Scientist: Our target is a bacterial protein with an adenylyltransferase SoFic-like C-terminal domain, and this sequence may be just one domain of it. The site is mostly helical, and the binder is a nanobody.

Target: MYLLTDVEQTARQSIELIKDMRALMQEVKQWIRIRHPKIYSQDLLNNLFRHPYTKIDFVMIDLQVLRPTASNYLRTLVANGLLRQHKLGRSNYYINHQLVALLQNANR

Starting nanobody: QLQLVESGGGLVQAGGSMRLSCAASGTDPVFGMGWHRQAPGKQRELVAKIRGDRIEYDDSVKGRFTISRDNTKNTVYLQMNSLKVEDTAVYYCAAETFRDSNPLYWGQGTQVTVSS

Co-folded model of the target and the binder:
């Protein structure tokens, strides 16, 4: 039946996406833990993957840290290529560009 | 920036085993690591790749080769069993980074020669 086959294929594509996202999270986790252990926390990792972008305010709330600390964390990740900073008006968005790429390819 | 150093190649009899190692040093974050090979007169081809918990093998080596990784040393290994003469090639370590401008780094290559 067409409909059951289409639902089954969509479920398999979603599973592959989840596996790719988990692999990306694991790579980012290991890199931060090894190279910058002082900034690593599970809350930071979760924040980076909650949405395809983050902001200083999101990090402050999620990690319960002050603005200079949140800014330092995000700047460190940008300097090392894990995030891309994008200024839109007065706001800075920190893009998880590898996660964006995964999500874009999954919708094809 | 990354520098990749391979080791472990050489001469081995068909049916034998060999283990290759590749260590990455530098500051660039590594997304994944793997091995490619190039036989004389042929194009470089993927052998095995590991990214997080995802592993990919070329069909010609499945069941005979095993890739593994030590993230604390940023080192990837290729255990090659049941070697065949057609496995003779220069084996290259490759590393993927998150940086757009240079997303793929290569080692210098190590010769693997399988004799009958």
């Amino acid at each position: 039946m067409y409909l059951l086959t289409d639902v089954e294929q969509t479920a398999r594509q979603s599973i592959e996406l989840i596996k790719d996202m988990r692999a990306l999270m694991q790579e980012v986790k290991q890199w931060i833990r090894i190279r910058h252990p002082k900034i690593y926390s599970q809350d930071l990792l979760n924040n980076l993957f909650r949405h395809p972008y983050t902001k200083i305010d999101f990090v402050m709330i999620d990690l319960q840290v002050l603005r200079p600390t949140a800014s330092n964390y995000l700047r460190t990740l940008v300097a090392n290529g894990l995030l891309r900073q994008h200024k839109l008006g007065r706001s800075n968005y920190y893009i998880n560009h590898q996660l964006v790429a995964l999500l874009q390819n999954a919708n094809r | 920036q990354l520098q990749l150093v391979e080791s472990g190649g050489g001469l081995v009899q068909a049916g034998g085993s060999m283990r290759l190692s590749c260590a990455a040093s530098g500051t660039d974050p590594v997304f994944g690591m793997g091995w490619h090979r190039q036989a004389p007169g042929k194009q470089r081809e993927l052998v095995a790749k590991i990214r997080g918990d995802r592993i990919e093998y070329d069909d010609s080596v499945k069941g005979r080769f095993t890739i593994s990784r030590d993230n604390t040393k940023n080192t990837v290994y290729l255990q090659m069993n049941s070697l065949k003469v057609e496995d003779t090639a220069v084996y290259y370590c490759a590393a993927e980074t998150f940086r757009d401008s240079n997303p793929l780094y290569w080692g210098q290559g190590t010769q693997v020669t399988v004799s009958s």

Colleague: All structures and binding outcomes here are computed predictions, with nothing measured in an assay. Numbering runs sequentially along each chain, not by an antibody scheme.

At the start, the nanobody's CDR1 loop lies against target residues including L24, E27 and W31. CDR2 follows the target's helical stretch from E16 to E27, and framework R69 forms a salt bridge with that same E27. CDR3 meets target L24 and V28, along with the region around L82.

Scientist: Call the best design so far the incumbent, and compare each mutant with it. What does F31Y do in CDR1?

Colleague: It ranks higher and becomes the incumbent. Both rings rest against target L24 and E27. The added hydroxyl may suit a partly polar spot, but the contacts are unchanged and do not explain the gain.

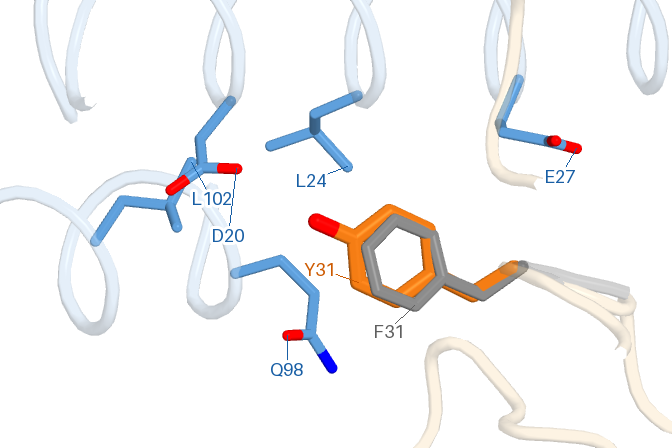
F31Y near target D20, L24, E27, Q98 and L102, with the old side chain gray, the new one orange and target residues blue. Each close-up shows one of several predicted models, with close polar atoms joined by dashes; the text goes by what most predictions agree on, which may be fewer bonds.

Scientist: What about R51M, in CDR2?

Colleague: That mutant ranks far lower. The arginine only grazes target A23 and E27, yet with methionine the nanobody cannot be placed reliably. Losing a positive charge beside an acidic surface may matter, though such light contacts hardly explain so large a drop.

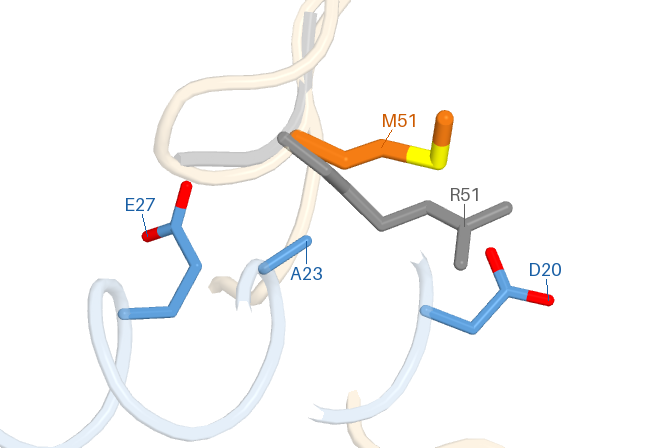
R51M laid onto the earlier design's pose, beside target D20, A23 and E27.

Scientist: And P29S, in CDR1?

Colleague: The predicted effect is positive, so the incumbent now carries P29S/F31Y. Proline lies against target W31, N80 and L82. Serine keeps the W31 contact and trades the other packing for a hydrogen bond to the N80 backbone, which proline's side chain cannot make. Binder F98 also gains contact with target W31, so the benefit may be partly indirect.

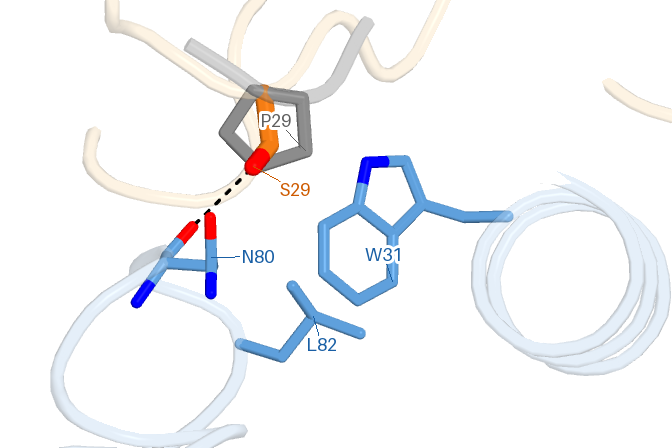
P29S with target W31, N80 and L82.

Scientist: How does R51M fare with that serine in place?

Colleague: It is predicted to bind far worse. The arginine brushes target D20, A23 and E27, while the mutant has no dependable binding geometry. Two of those neighbours are acidic, which fits a role for charge without proving it.

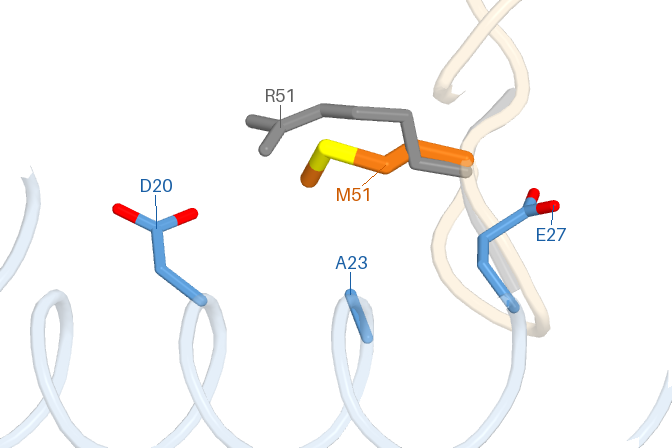
R51M superimposed on the earlier design's pose, with target D20, A23 and E27.

Scientist: What happens with R54G, also in CDR2?

Colleague: The predicted effect is strongly negative. R54 forms salt bridges with target E16 and D20 and leans on K19. Glycine has no side chain to reach those acids, which sit about a helical turn apart. That is the likely cost, though the mutant's placement is too uncertain to inspect.

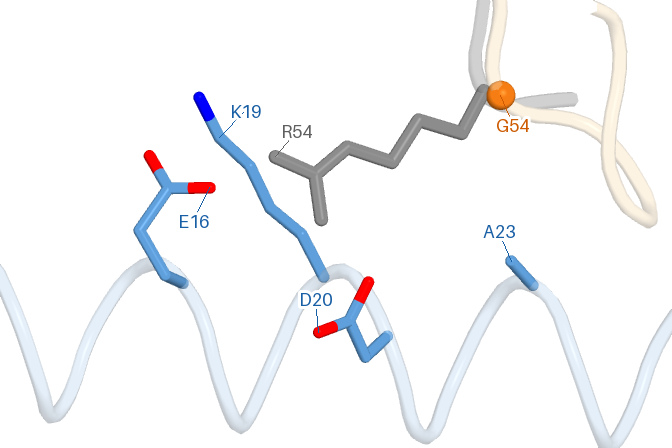
R54G laid onto the earlier design's pose, near target E16, K19, D20 and A23.

Scientist: And next door, D53M?

Colleague: It ranks far lower. The aspartate pairs with target R22 in a salt bridge and rests against Q26. No convincing arrangement emerges with methionine, plausibly because a longer, neutral side chain offers that arginine no charged partner.

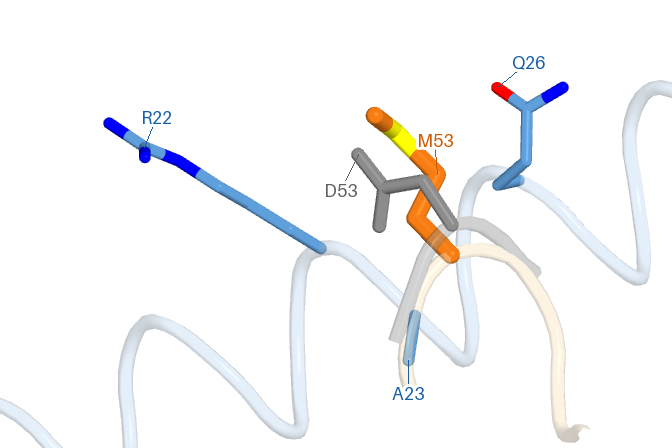
D53M with target R22, A23 and Q26.

Scientist: In CDR3, what does F98Y do?

Colleague: This mutant is predicted to bind far worse. F98 nestles among target L24, E27, V28, W31 and L82, while its backbone hydrogen-bonds to target H97 and Q98. Tyrosine adds only a hydroxyl, yet leaves the complex uncertain. I infer that this largely hydrophobic pocket lacks either room or a polar partner for it.

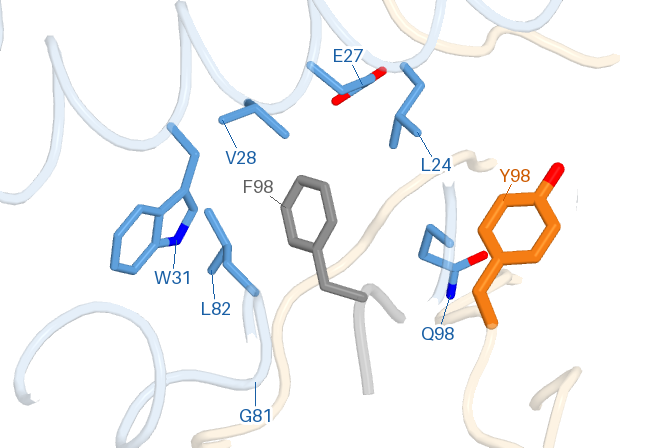
F98Y overlaid on the earlier design's pose, among target L24, E27, V28, W31 and L82.

Scientist: Back in CDR1, how about Y31I?

Colleague: It ranks lower. The incumbent's tyrosine contacts target L24, E27 and Q98, and isoleucine keeps only the latter two. The lost contact may contribute, or isoleucine's branch close to the backbone may sit awkwardly in this loop.

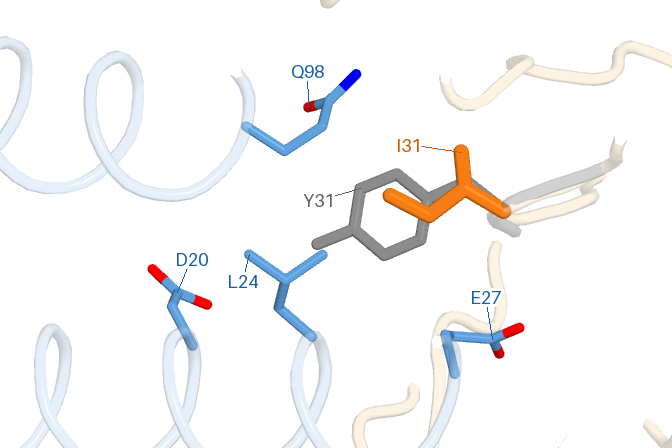
Y31I with target D20, L24, E27 and Q98.

Scientist: What does R51Y give?

Colleague: A large negative predicted effect. Arginine's glancing contacts with target D20, A23 and E27 give way to a complex with no trustworthy orientation. An aromatic ring fails to replace it, as does flexible methionine, and both lack its charge.

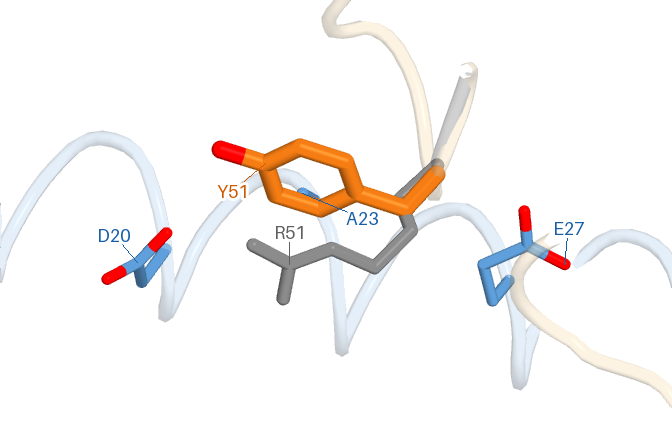
R51Y laid onto the earlier design's pose, beside target D20, A23 and E27.

Scientist: And S101P, in CDR3?

Colleague: It is predicted to bind worse. Serine scarcely reaches target Q98, whereas proline packs against it, so the contacts do not explain the loss. Proline restricts the backbone and removes its amide hydrogen, which may disturb the loop.

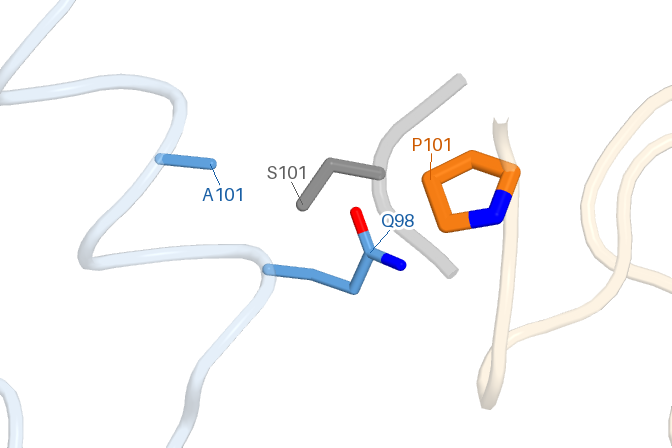
S101P with target Q98 and A101.

Scientist: How does R54Y compare with the incumbent?

Colleague: It ranks far lower. Tyrosine cannot reproduce the salt bridges to target E16 and D20, and the mutant finds no clear position on the target. Since a large neutral residue and tiny glycine both fare badly, bulk alone seems insufficient here.

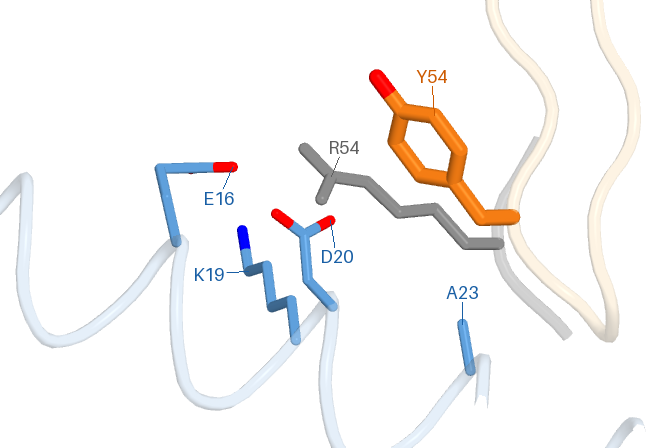
R54Y with target E16, K19, D20 and A23.

Scientist: What about F98S?

Colleague: The predicted effect is sharply negative. Serine is small and polar, and presumably cannot fill the space phenylalanine occupies among target L24, V28, W31 and L82. Its own contacts cannot be read with confidence.

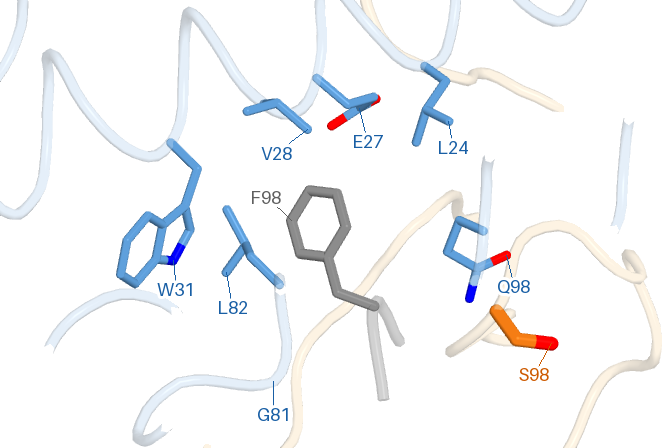
F98S superimposed on the earlier design's pose, among target L24, E27, V28, W31 and L82.

Scientist: And Y31N?

Colleague: It ranks about the same, and the incumbent stays. Asparagine only skims target L24, E27 and Q98, where tyrosine packs against them, but binder R51 now settles against target E27. That may compensate, or the ring's packing may be worth little. Either way, losing contact with target L24 seems a poor explanation for the isoleucine result.

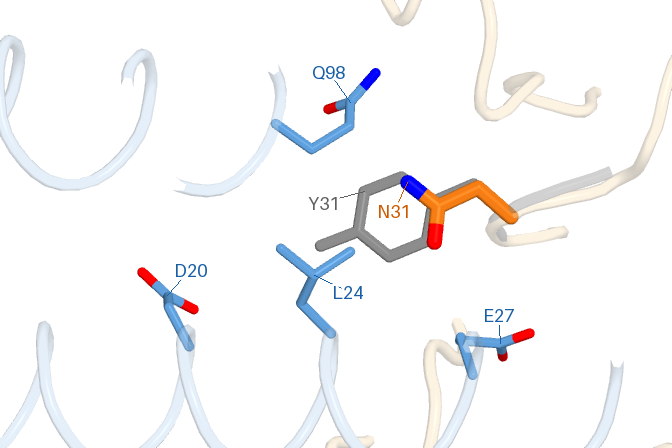
Y31N with target D20, L24, E27 and Q98.

Scientist: What is the prediction for F98L?

Colleague: It ranks far lower. Leucine is hydrophobic too, but the mutant has no reliable fit against the pocket around target V28 and W31. Taken with tyrosine and serine, this suggests that the pocket favors phenylalanine's size, flat shape and nonpolar edge together.

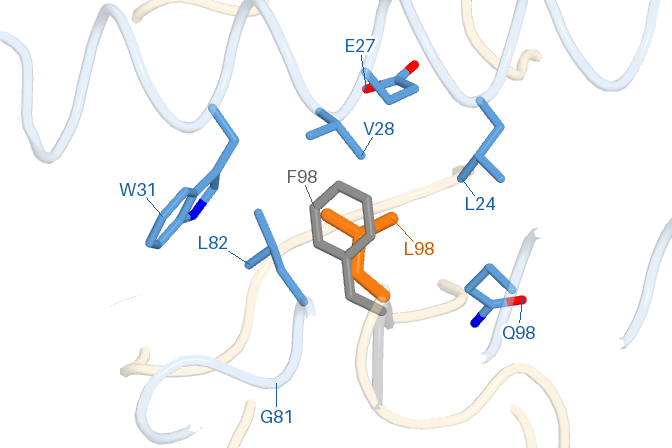
F98L among target L24, E27, V28, W31 and L82.

Scientist: How about Y31L?

Colleague: It is predicted to bind better, making P29S/F31L the incumbent, written relative to the start. Leucine keeps target E27 and Q98 and gives up L24, while binder R51 gains packing against target A23. Isoleucine touches the same two residues yet ranks lower, so the difference may lie in where the side chain branches and how it lets its neighbours settle.

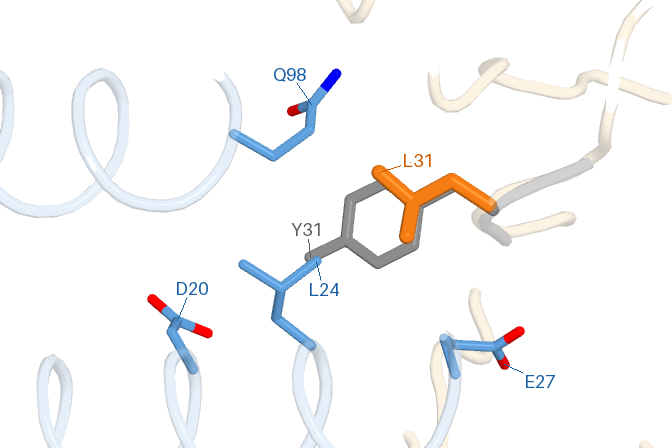
Y31L with target D20, L24, E27 and Q98.

Scientist: With that leucine present, what does R51M do?

Colleague: It ranks far lower. Here the mutant can be placed: methionine lies against target A23, as arginine does, and against E27 too. However, framework N71 loses its hydrogen bond to target Q30. The extra packing apparently cannot make up for that bond and the missing charge.

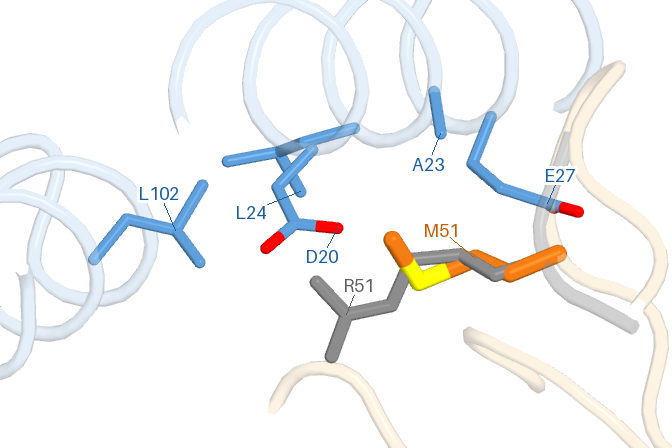
R51M with target D20, A23, L24, E27 and L102.

Scientist: And D53E?

Colleague: The predicted effect is negative. Aspartate packs against target R22 and Q26, forms a salt bridge with the first, and hydrogen-bonds to the second through both side chain and backbone. Glutamate retains only the packing and backbone bond with Q26. Farther away, binder S29 loses its bond to target N80, and framework T72 loses contact with target I34. The charge is the same, so the extra carbon probably spoils the geometry and shifts the nanobody.

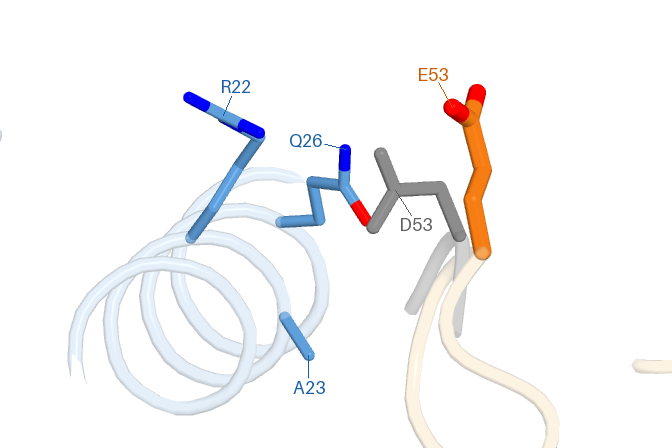
D53E with target R22, A23 and Q26.

Scientist: Which design comes out best overall?

Colleague: The one carrying P29S/F31L. It ranks far higher than the start, and its interface is predicted with moderate confidence.

Final nanobody: QLQLVESGGGLVQAGGSMRLSCAASGTDSVLGMGWHRQAPGKQRELVAKIRGDRIEYDDSVKGRFTISRDNTKNTVYLQMNSLKVEDTAVYYCAAETFRDSNPLYWGQGTQVTVSS

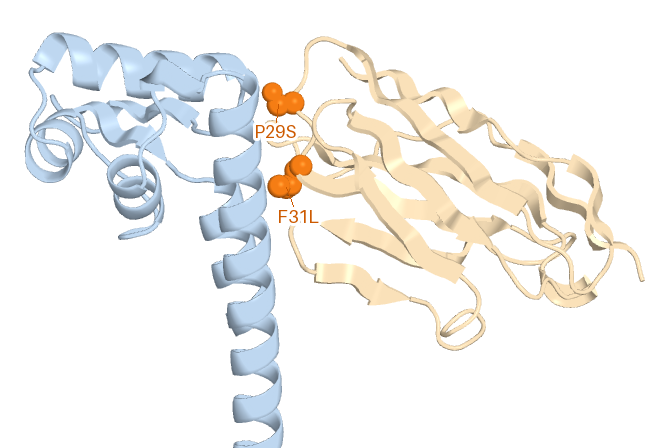
The whole final complex, with the target pale blue, the binder pale orange and the side chains changed by P29S/F31L as orange spheres.

Scientist: So what does this target want from a binder?

Colleague: The predictions favor a hydrophobic anchor beside a set of matched charges. The anchor is binder F98, seated among target V28, W31 and L82. In CDR2, they favor R54 facing target E16 and D20, the short acidic D53 facing target R22, and R51 near the acidic helix surface, despite its sparse contacts. Binder G52, R69, N71, T72 and R99 also make contacts, but no change tests them.

The predicted gains come from CDR1. Position 29 favors serine over proline, probably as a small hydrogen-bond donor to the target's N80 backbone. Position 31 accepts varied side chains, with leucine ranking highest of those tried.

The changes to avoid are neutral replacements at binder 51, 53 and 54, a longer acid at 53, a smaller or more polar residue at 98, isoleucine at 31 and proline at 101. On this surface, neither similar chemistry nor added contact ensures better predicted binding.